The target is the bacterial endoribonuclease YbeY: MFKYQIITNPNFLIDEEIIKNIFLEVDNIIDKKQNGILNIVFVTLDEIQKLNKDYRQKDYATDVLSFHYFLDFLLVKDDEIAGELIFAEEKIISQGIEYGLGTQKEFYKLLIHSILHILGFDHEIDSDYEIMQNYENVIWNKIFDKN

The starting design is a 76-residue minibinder: MSKEEESEKIKEQIRRMMRVIEFFIRLQKKAGSKPGEKAEKLLNIYKKMLEMALDSGDLEIMKETYELMKRILKAN

Modelled complex:
Amino acid sequence: MFKYQIITNPNFLIDEEIIKNIFLEVDNIIDKKQNGILNIVFVTLDEIQKLNKDYRQKDYATDVLSFHYFLDFLLVKDDEIAGELIFAEEKIISQGIEYGLGTQKEFYKLLIHSILHILGFDHEIDSDYEIMQNYENVIWNKIFDKN
Amino acid sequence: MSKEEESEKIKEQIRRMMRVIEFFIRLQKKAGSKPGEKAEKLLNIYKKMLEMALDSGDLEIMKETYELMKRILKAN
């Protein structure tokens, strides 16, 4: 199971029990090695835009970027950083309003999404998008639609 | 595309990758954790490999180093 650490706190409330349950359900549902620590990082629109431009050559602020440092997660030890989950705080707030979930639930949705990206799930083609979305929905329902 | 144009494109790609690595080095320092110190050491090795490739000016060395770093440092 991935561990996590929060590098900076956002200006909205987060429930770490929900975060812990997300990591637990991802571990239970996804049959992939999940060793090490994921950094949870909140950044400005300008910061994530620069990262997106520098790495993906896309000059816009995205809502989340997921990075990892290893060719194979089998090589990651439990006391090592496995990757970075980079969130644009202002984008989460605006999307939470626009999509109707509110800020906190929008963050949890993006957190699930970002962990699946770290594990190698992708949405660049329609069949991969459907597989990833199905996992996201199952994990979401386990967290918010318990029992 | 000319070899000179290819060379300038790969140099810019390497410089961008180095800026991404520098951002992550700063995150590990801010975390101040023992896992972060290990990650910082690894990231500095990657940065050094890119610096040496850039300093070489050799098109094939730069391309090979950049492609290796893309496989190691992957984002979505």
């Amino acid at each position: 199971m991935f561990k996590y650490q929060i590098i900076t706190n956002p200006n909205f409330l987060i429930d770490e029990e929900i975060i812990k349950n997300i990591f637990l359900e991802v571990d239970n549902i996804i049959d992939k090695k999940q060793n090490g620590i994921l950094n949870i990082v909140f950044v400005t629109l300008d910061e994530i835009q620069k990262l997106n431009k520098d790495y993906r050559q896309k000059d816009y602020a995205t809502d989340v970027l997921s990075f990892h440092y290893f060719l194979d997660f089998l090589l990651v030890k439990d006391d090592e950083i496995a990757g970075e989950l980079i969130f644009a705080e202002e984008k989460i707030i605006s999307q939470g309003i626009e999509y109707g979930l509110g800020t906190q639930k929008e963050f949890y949705k993006l957190l699930i999404h970002s962990i699946l990206h770290i594990l190698g799930f992708d949405h660049e083609i329609d069949s991969d998008y459907e597989i990833m979305q199905n996992y996201e929905n199952v994990i979401w329902n386990k967290i918010f639609d318990k029992n | 595309m000319s070899k000179e144009e290819e060379s300038e494109k790969i140099k810019e790609q390497i410089r961008r990758m180095m800026r991404v690595i520098e951002f992550f080095i700063r995150l590990q320092k801010k975390a101040g954790s023992k896992p972060g110190e290990k990650a910082e050491k690894l990231l500095n090795i990657y940065k050094k490999m890119l610096e040496m490739a850039l300093d070489s000016g050799d098109l094939e060395i730069m391309k090979e180093t950049y492609e290796l770093m893309k496989r190691i440092l992957k984002a979505n």

The binder has three helices. Its first lies against YbeY's helical residues L51, D54 and Y55 and reaches across strands carrying V41, F67 and E84. The second meets the target loops around Y69 and D79 to I81, while the end of the third and the tail follow target S66 to L71. All structures and binding effects here are computed from modelled complexes, not measured. Each variant is built on and compared with the best design so far, called the reference.

Does the F23L, L43K, A75V variant improve predicted binding?

Result: No, it is a large regression. In the reference, binder F23 rests on target L51, L43 on target Y69, and A75 on target Y55 and F67. The variant cannot be placed reliably, so its contacts are unknown. Burying a charged lysine beside Y69 could be costly, but no single mutation can be blamed.

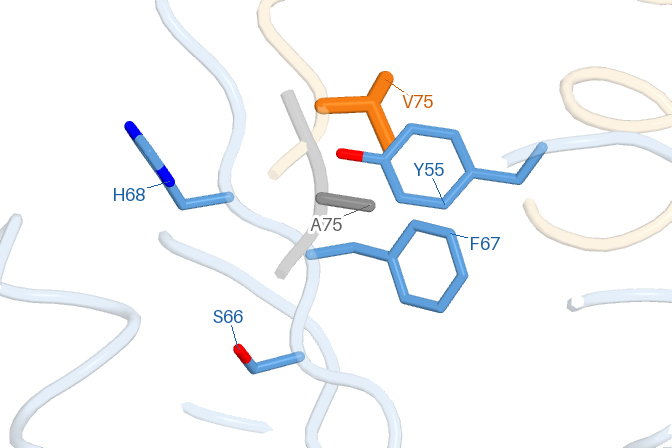
A75V near target Y55, S66, F67 and H68, with the old side chain gray, the new one orange and target residues blue. Each close-up shows one of several predicted models, with close polar atoms joined by dashes; the description keeps to bonds found in a majority of the models.

How does I72V alter the modelled interaction?

Result: It leaves it about the same. At the end of helix 3, valine keeps isoleucine's backbone hydrogen bond with target F70 and its contact with L71. The missing methyl group seems dispensable, and the starting design remains the reference.

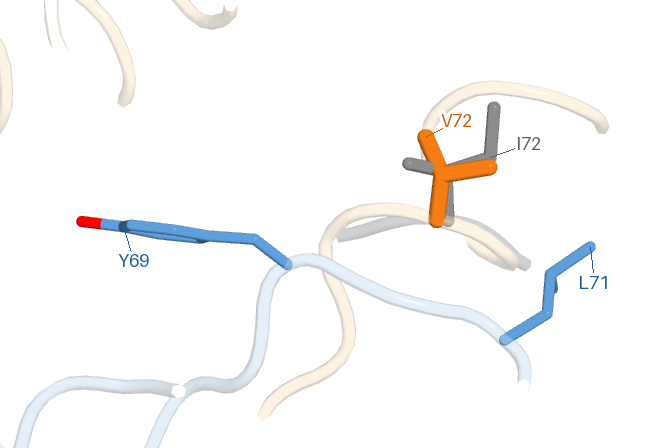
I72V beside target Y69 and L71.

Gain, loss or no change from V20Y?

Result: A predicted loss. On helix 1, tyrosine touches target D54, Y55 and F67, as valine did. Binder I72 and N76 gain hydrogen bonds, but M17 leaves target Y55 and K30 leaves target T8. The large ring may nudge the helix out of position.

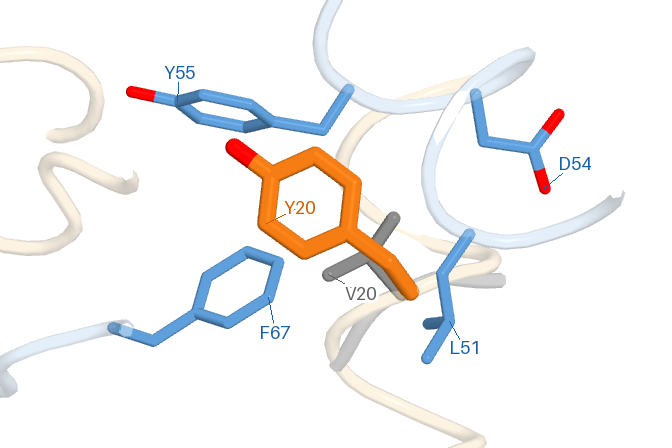
V20Y among target L51, D54, Y55 and F67.

Is R16K worth synthesizing if the goal is tighter binding?

Result: Probably not; predicted binding looks unchanged. Lysine preserves the positive charge at this helix 1 position and still lies against target D54. Binder R19 no longer nestles against D54, nor K30 against target T8, at no evident cost.

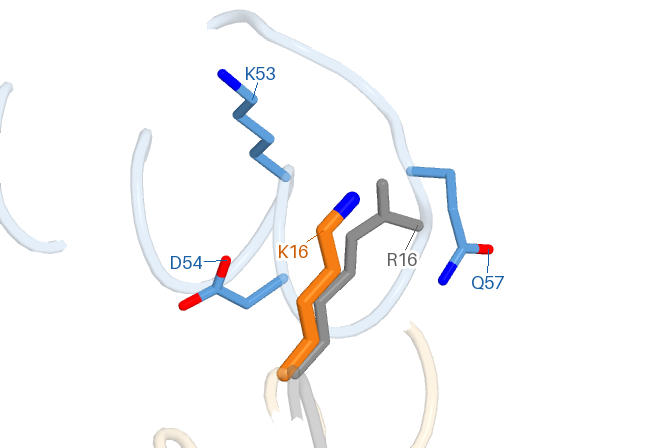
R16K near target K53, D54 and Q57.

Does combining L27I, Q28I and I72L improve predicted binding?

Result: No, it is a regression. On helix 1, I27 keeps target V41 and adds I7. Next door, Q28 had hydrogen bonded to target N39, Y69 and E84, which nonpolar isoleucine only grazes. Binder L72 still touches target L71 but loses the backbone bond with F70. The lost hydrogen bonds plausibly outweigh the added packing.

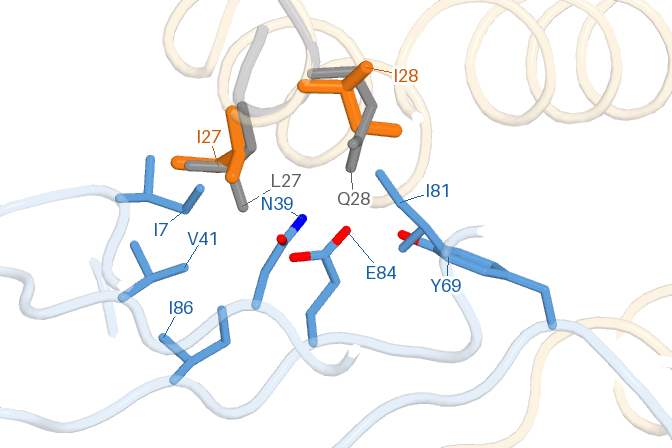
L27I and Q28I with target I7, N39, V41, Y69 and E84.

How does A75P alter the modelled interaction?

Result: It enhances it, and this variant becomes the reference. In the tail, alanine touched target Y55 and F67 and made a backbone hydrogen bond to Y55. Proline instead sits against target S66, H68, H117 and I118. Binder I72 gains a backbone bond to target H68 and contacts with Y69 and F70, although K74 loses its backbone pairing with H68 and M17 leaves Y55. Proline restricts the backbone, which may hold the tail in a better-fitting shape.

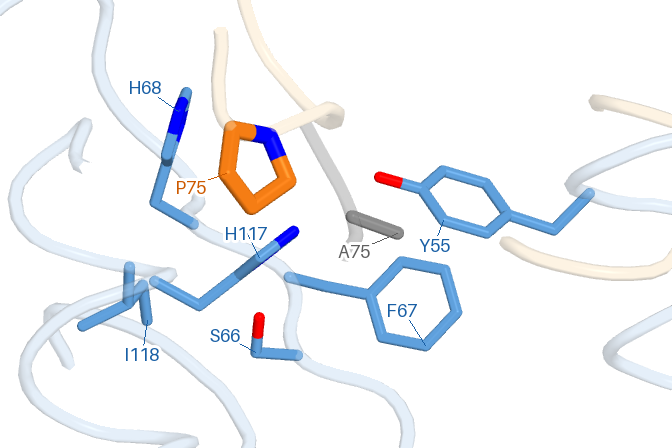
A75P, with the old binder laid onto the new pose, near target Y55, S66, F67, H68, H117 and I118.

Gain, loss or no change from R16K, F24I and K74V together?

Result: A large predicted loss. K16 still touches target D54, and I24, on helix 1, keeps phenylalanine's target partners F67, Y69 and E84. In the tail, K74 lay against target Y55 and hydrogen bonded to Y55 and H68; valine touches H68 and bonds to Y55 through its own backbone. Since R16K alone was neutral earlier, suspicion falls on the other mutations. Isoleucine may reach the same neighbours as a flat ring while covering them less well.

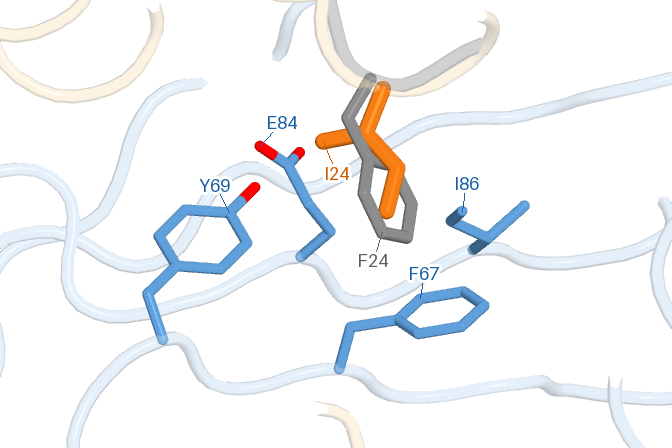
F24I against target F67, Y69, E84 and I86.

With P75 in place, is I72V worth synthesizing for tighter binding?

Result: Probably not; binding is predicted to stay about the same. Valine retains the backbone bond to target H68 and contacts with Y69 and L71. It loses target F70, while binder V20 picks up target L51. Again, the backbone seems to matter more here than the extra methyl group.

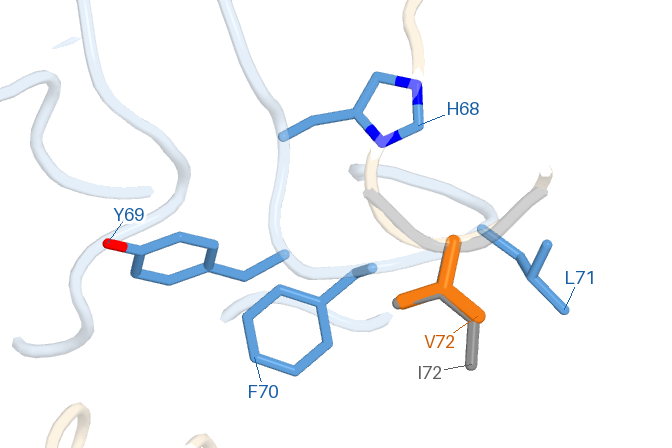
I72V alongside target H68, Y69, F70 and L71.

Does P35A improve predicted binding?

Result: No; it is neither better nor worse. At the start of helix 2, proline touches target I37, D79 and I81, whereas alanine reaches only I81. The tail also loses a hydrogen bond to target H68 and contact with H117. Evidently some contacts can go with little effect.

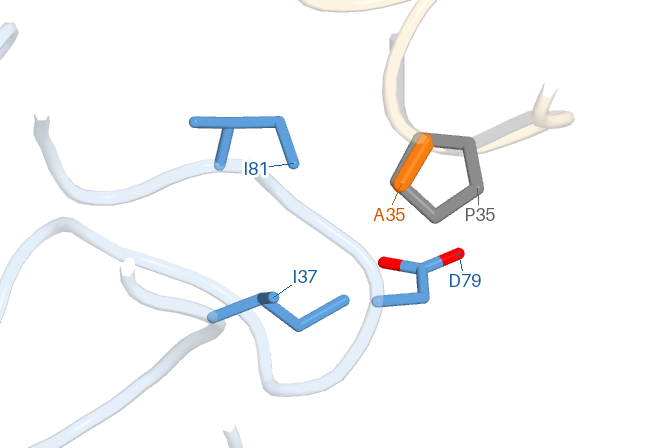
P35A near target I37, D79 and I81.

How do F24I, L43I and I72Y together alter the modelled interaction?

Result: They greatly diminish it. Binder I24 keeps target F67 and Y69 but loses E84, while I43, on helix 2, still meets Y69. Binder Y72 retains only target L71, giving up the backbone bond to H68. The Q28 bond to target E84, the K38 salt bridge to target D79 and the L73 backbone pairing with H68 also disappear. This suggests a broadly disturbed fit, with no single cause isolated.

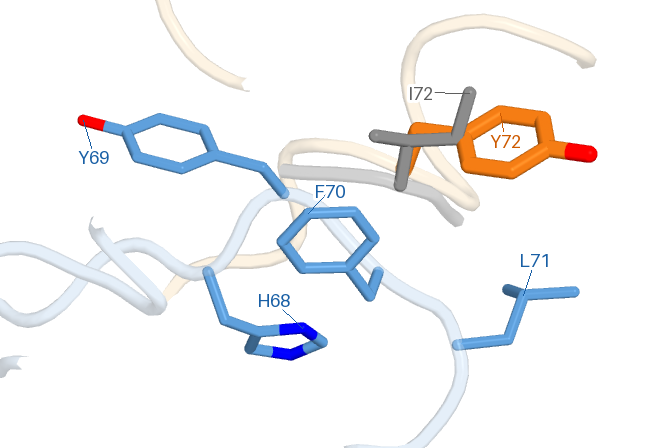
I72Y alongside target H68, Y69, F70 and L71.

Gain, loss or no change from R19F, F24L and Q28L?

Result: A predicted loss. All three sit on helix 1. R19 formed a salt bridge with target D54, which phenylalanine hardly reaches. L24 keeps target F67 and Y69 but not E84, and L28 trades hydrogen bonds to target Y69 and E84 for nonpolar contact with Y69 and I81. Greasy side chains appear to be poor partners for these acidic spots.

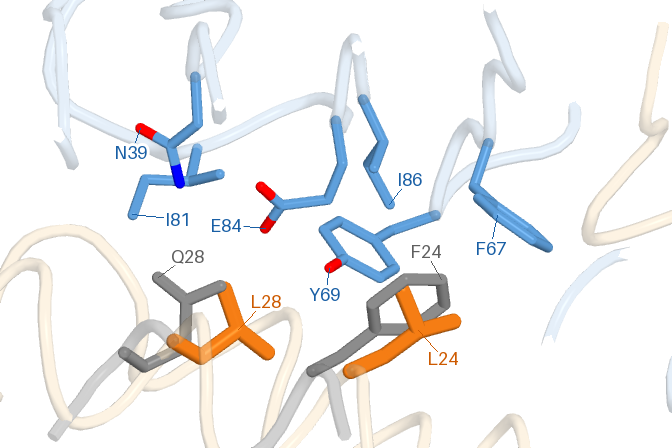
F24L and Q28L with target N39, F67, Y69, I81 and E84.

Is the R16N, A31S, K74F variant worth synthesizing for tighter binding?

Result: Yes, likely; it is predicted to bind better and becomes the reference. On helix 1, N16 still touches target D54, and S31, like alanine, only skims target Q5 and I7. In the tail, F74 gives up lysine's hydrogen bonds but lies against both target Y55 and F67. Binder P75 gains contact with F67 and a backbone bond to Y55, while V20 shifts from target Y55 to L51. Aromatic packing by F74 is an attractive explanation, though the mutation is not tested alone.

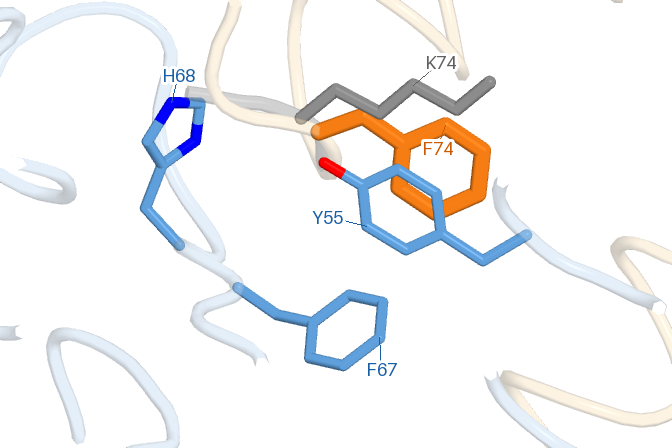
K74F beside target Y55, F67 and H68.

Does the F23Y, S33R, R71W variant improve predicted binding?

Result: No, it is a large regression. Locally, little looks amiss. Y23 on helix 1 keeps target L51, the loop residue R33 turns a faint contact with target Q5 into a hydrogen bond, and W71 on helix 3 settles against target L71, which arginine only brushed. Elsewhere, however, F24 loses target Y69, Q28 its bond to target N39, and K38 its salt bridge to target E80. New contacts at the edge may come at the expense of the established fit.

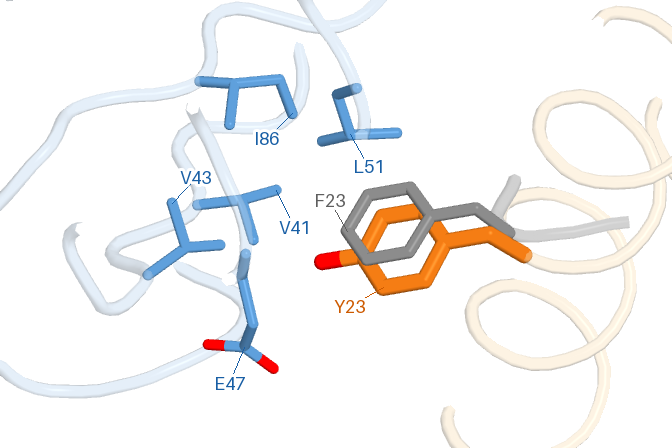
F23Y near target V41, V43, E47, L51 and I86.

How does L43F alter the modelled interaction?

Result: It sharply diminishes it. Phenylalanine touches target Y69 just as leucine did, and helix 1 gains some contacts. But Q28 loses its hydrogen bond to Y69, K38 its salt bridge to target D79, and L42 its contact with target F70. The ring probably needs more room than this position offers.

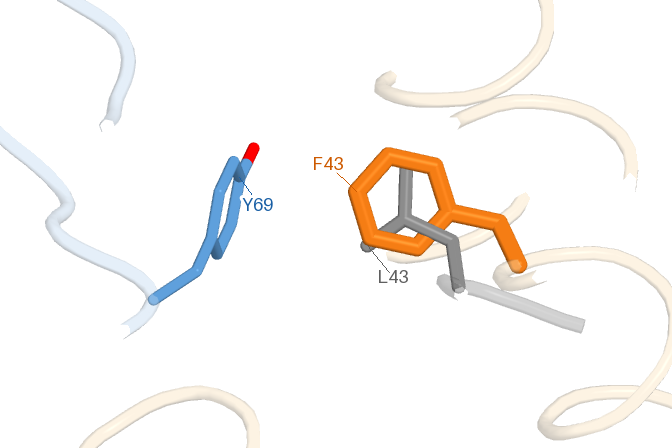
L43F beside target Y69.

Gain, loss or no change from V20Y, now that F74 and P75 are present?

Result: A predicted loss once more. Tyrosine keeps valine's target partners L51, D54 and F67, adds Y55, and hydrogen bonds to the backbone of L51 and Y55. Binder N16 gains a bond to D54, while P75 loses its bond to Y55. The contacts alone do not explain the decline, though crowding would fit both tyrosine variants.

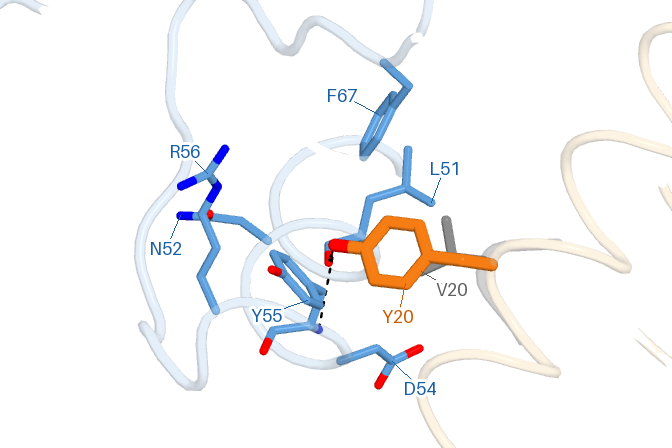
V20Y among target L51, N52, D54, Y55, R56 and F67.

Is V20I worth synthesizing for tighter binding?

Result: Yes, likely; predicted binding improves, and this becomes the reference. Isoleucine keeps target D54 and F67 and touches Y55 in place of L51, with no contact changes elsewhere. One extra methyl group may fill a space too small for tyrosine.

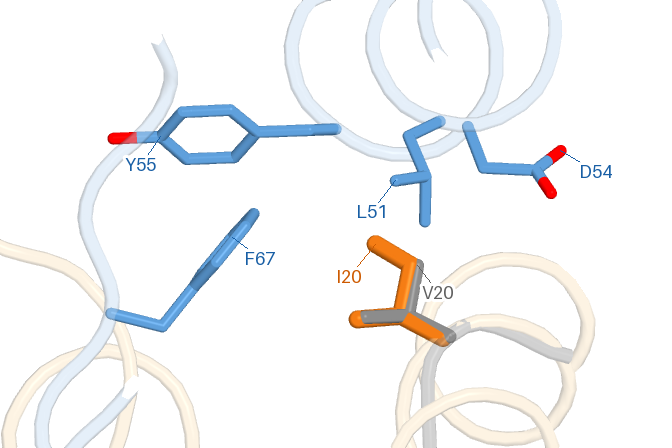
V20I among target L51, D54, Y55 and F67.

Does the R19S, F24L, L68D variant improve predicted binding?

Result: No, it is a regression. S19 replaces the salt bridge to target D54 with hydrogen bonds to K50 and D54, and L24 keeps target F67, Y69 and E84. Binder position 68, on helix 3, has no stable target contact before or after, though aspartate there could unsettle the fold. Q28 also loses its bond to target N39, and I72 its contact with target F70. Any of the mutations could contribute.

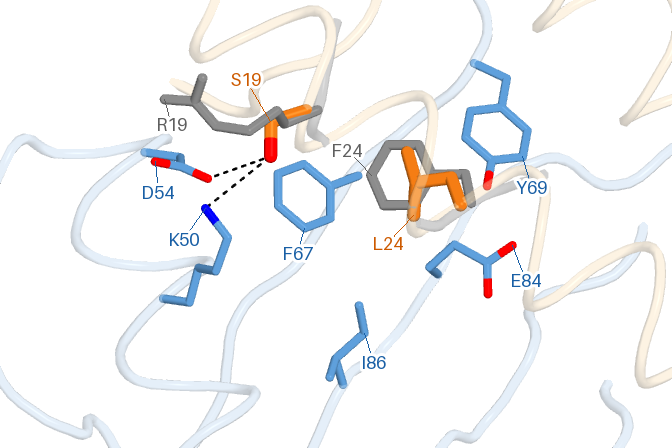
F24L and R19S with target K50, D54, F67, Y69, E84 and I86.

The best design overall carries R16N, V20I, A31S, K74F and A75P. Its interface is modelled with confidence, and it is predicted to bind far better than the start.

Its sequence is: MSKEEESEKIKEQIRNMMRIIEFFIRLQKKSGSKPGEKAEKLLNIYKKMLEMALDSGDLEIMKETYELMKRILFPN

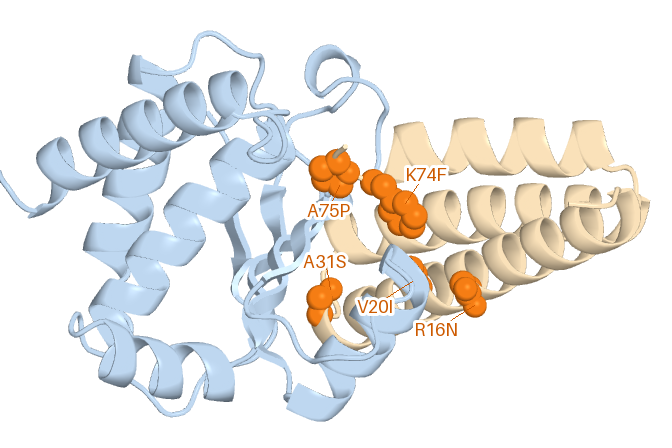
The final complex, with the target pale blue, the binder pale orange and side chains that differ from the start as orange spheres.

So what does YbeY want from a binder? The predictions favor well-fitted hydrophobic side chains around its Y55, F67 and Y69. The clearest evidence is for isoleucine at binder position 20 and proline at 75, each an improvement alone. Phenylalanine at 74 fits the same picture, though it arrives with other mutations. Keeping F23, F24 and L43 also looks wise: every variant that changes them fares worse, although only L43F is tested alone.

Around that core, the predictions favor keeping the polar partnerships: binder Q28 with target N39, Y69 and E84, binder R19 and K38 opposite target D54 and D79/E80, and the backbone of binder 72 and 73 bonded to target H68. This support comes from variants in which several things change together. There is more freedom at binder position 16, and alanine at 35 and valine at 72 are tolerated.

The predictions argue against large rings at binder positions 20 and 43 and, less directly, against nonpolar replacements for Q28. Extra contacts are no guarantee of better predicted binding, especially when existing hydrogen bonds and salt bridges are lost along the way.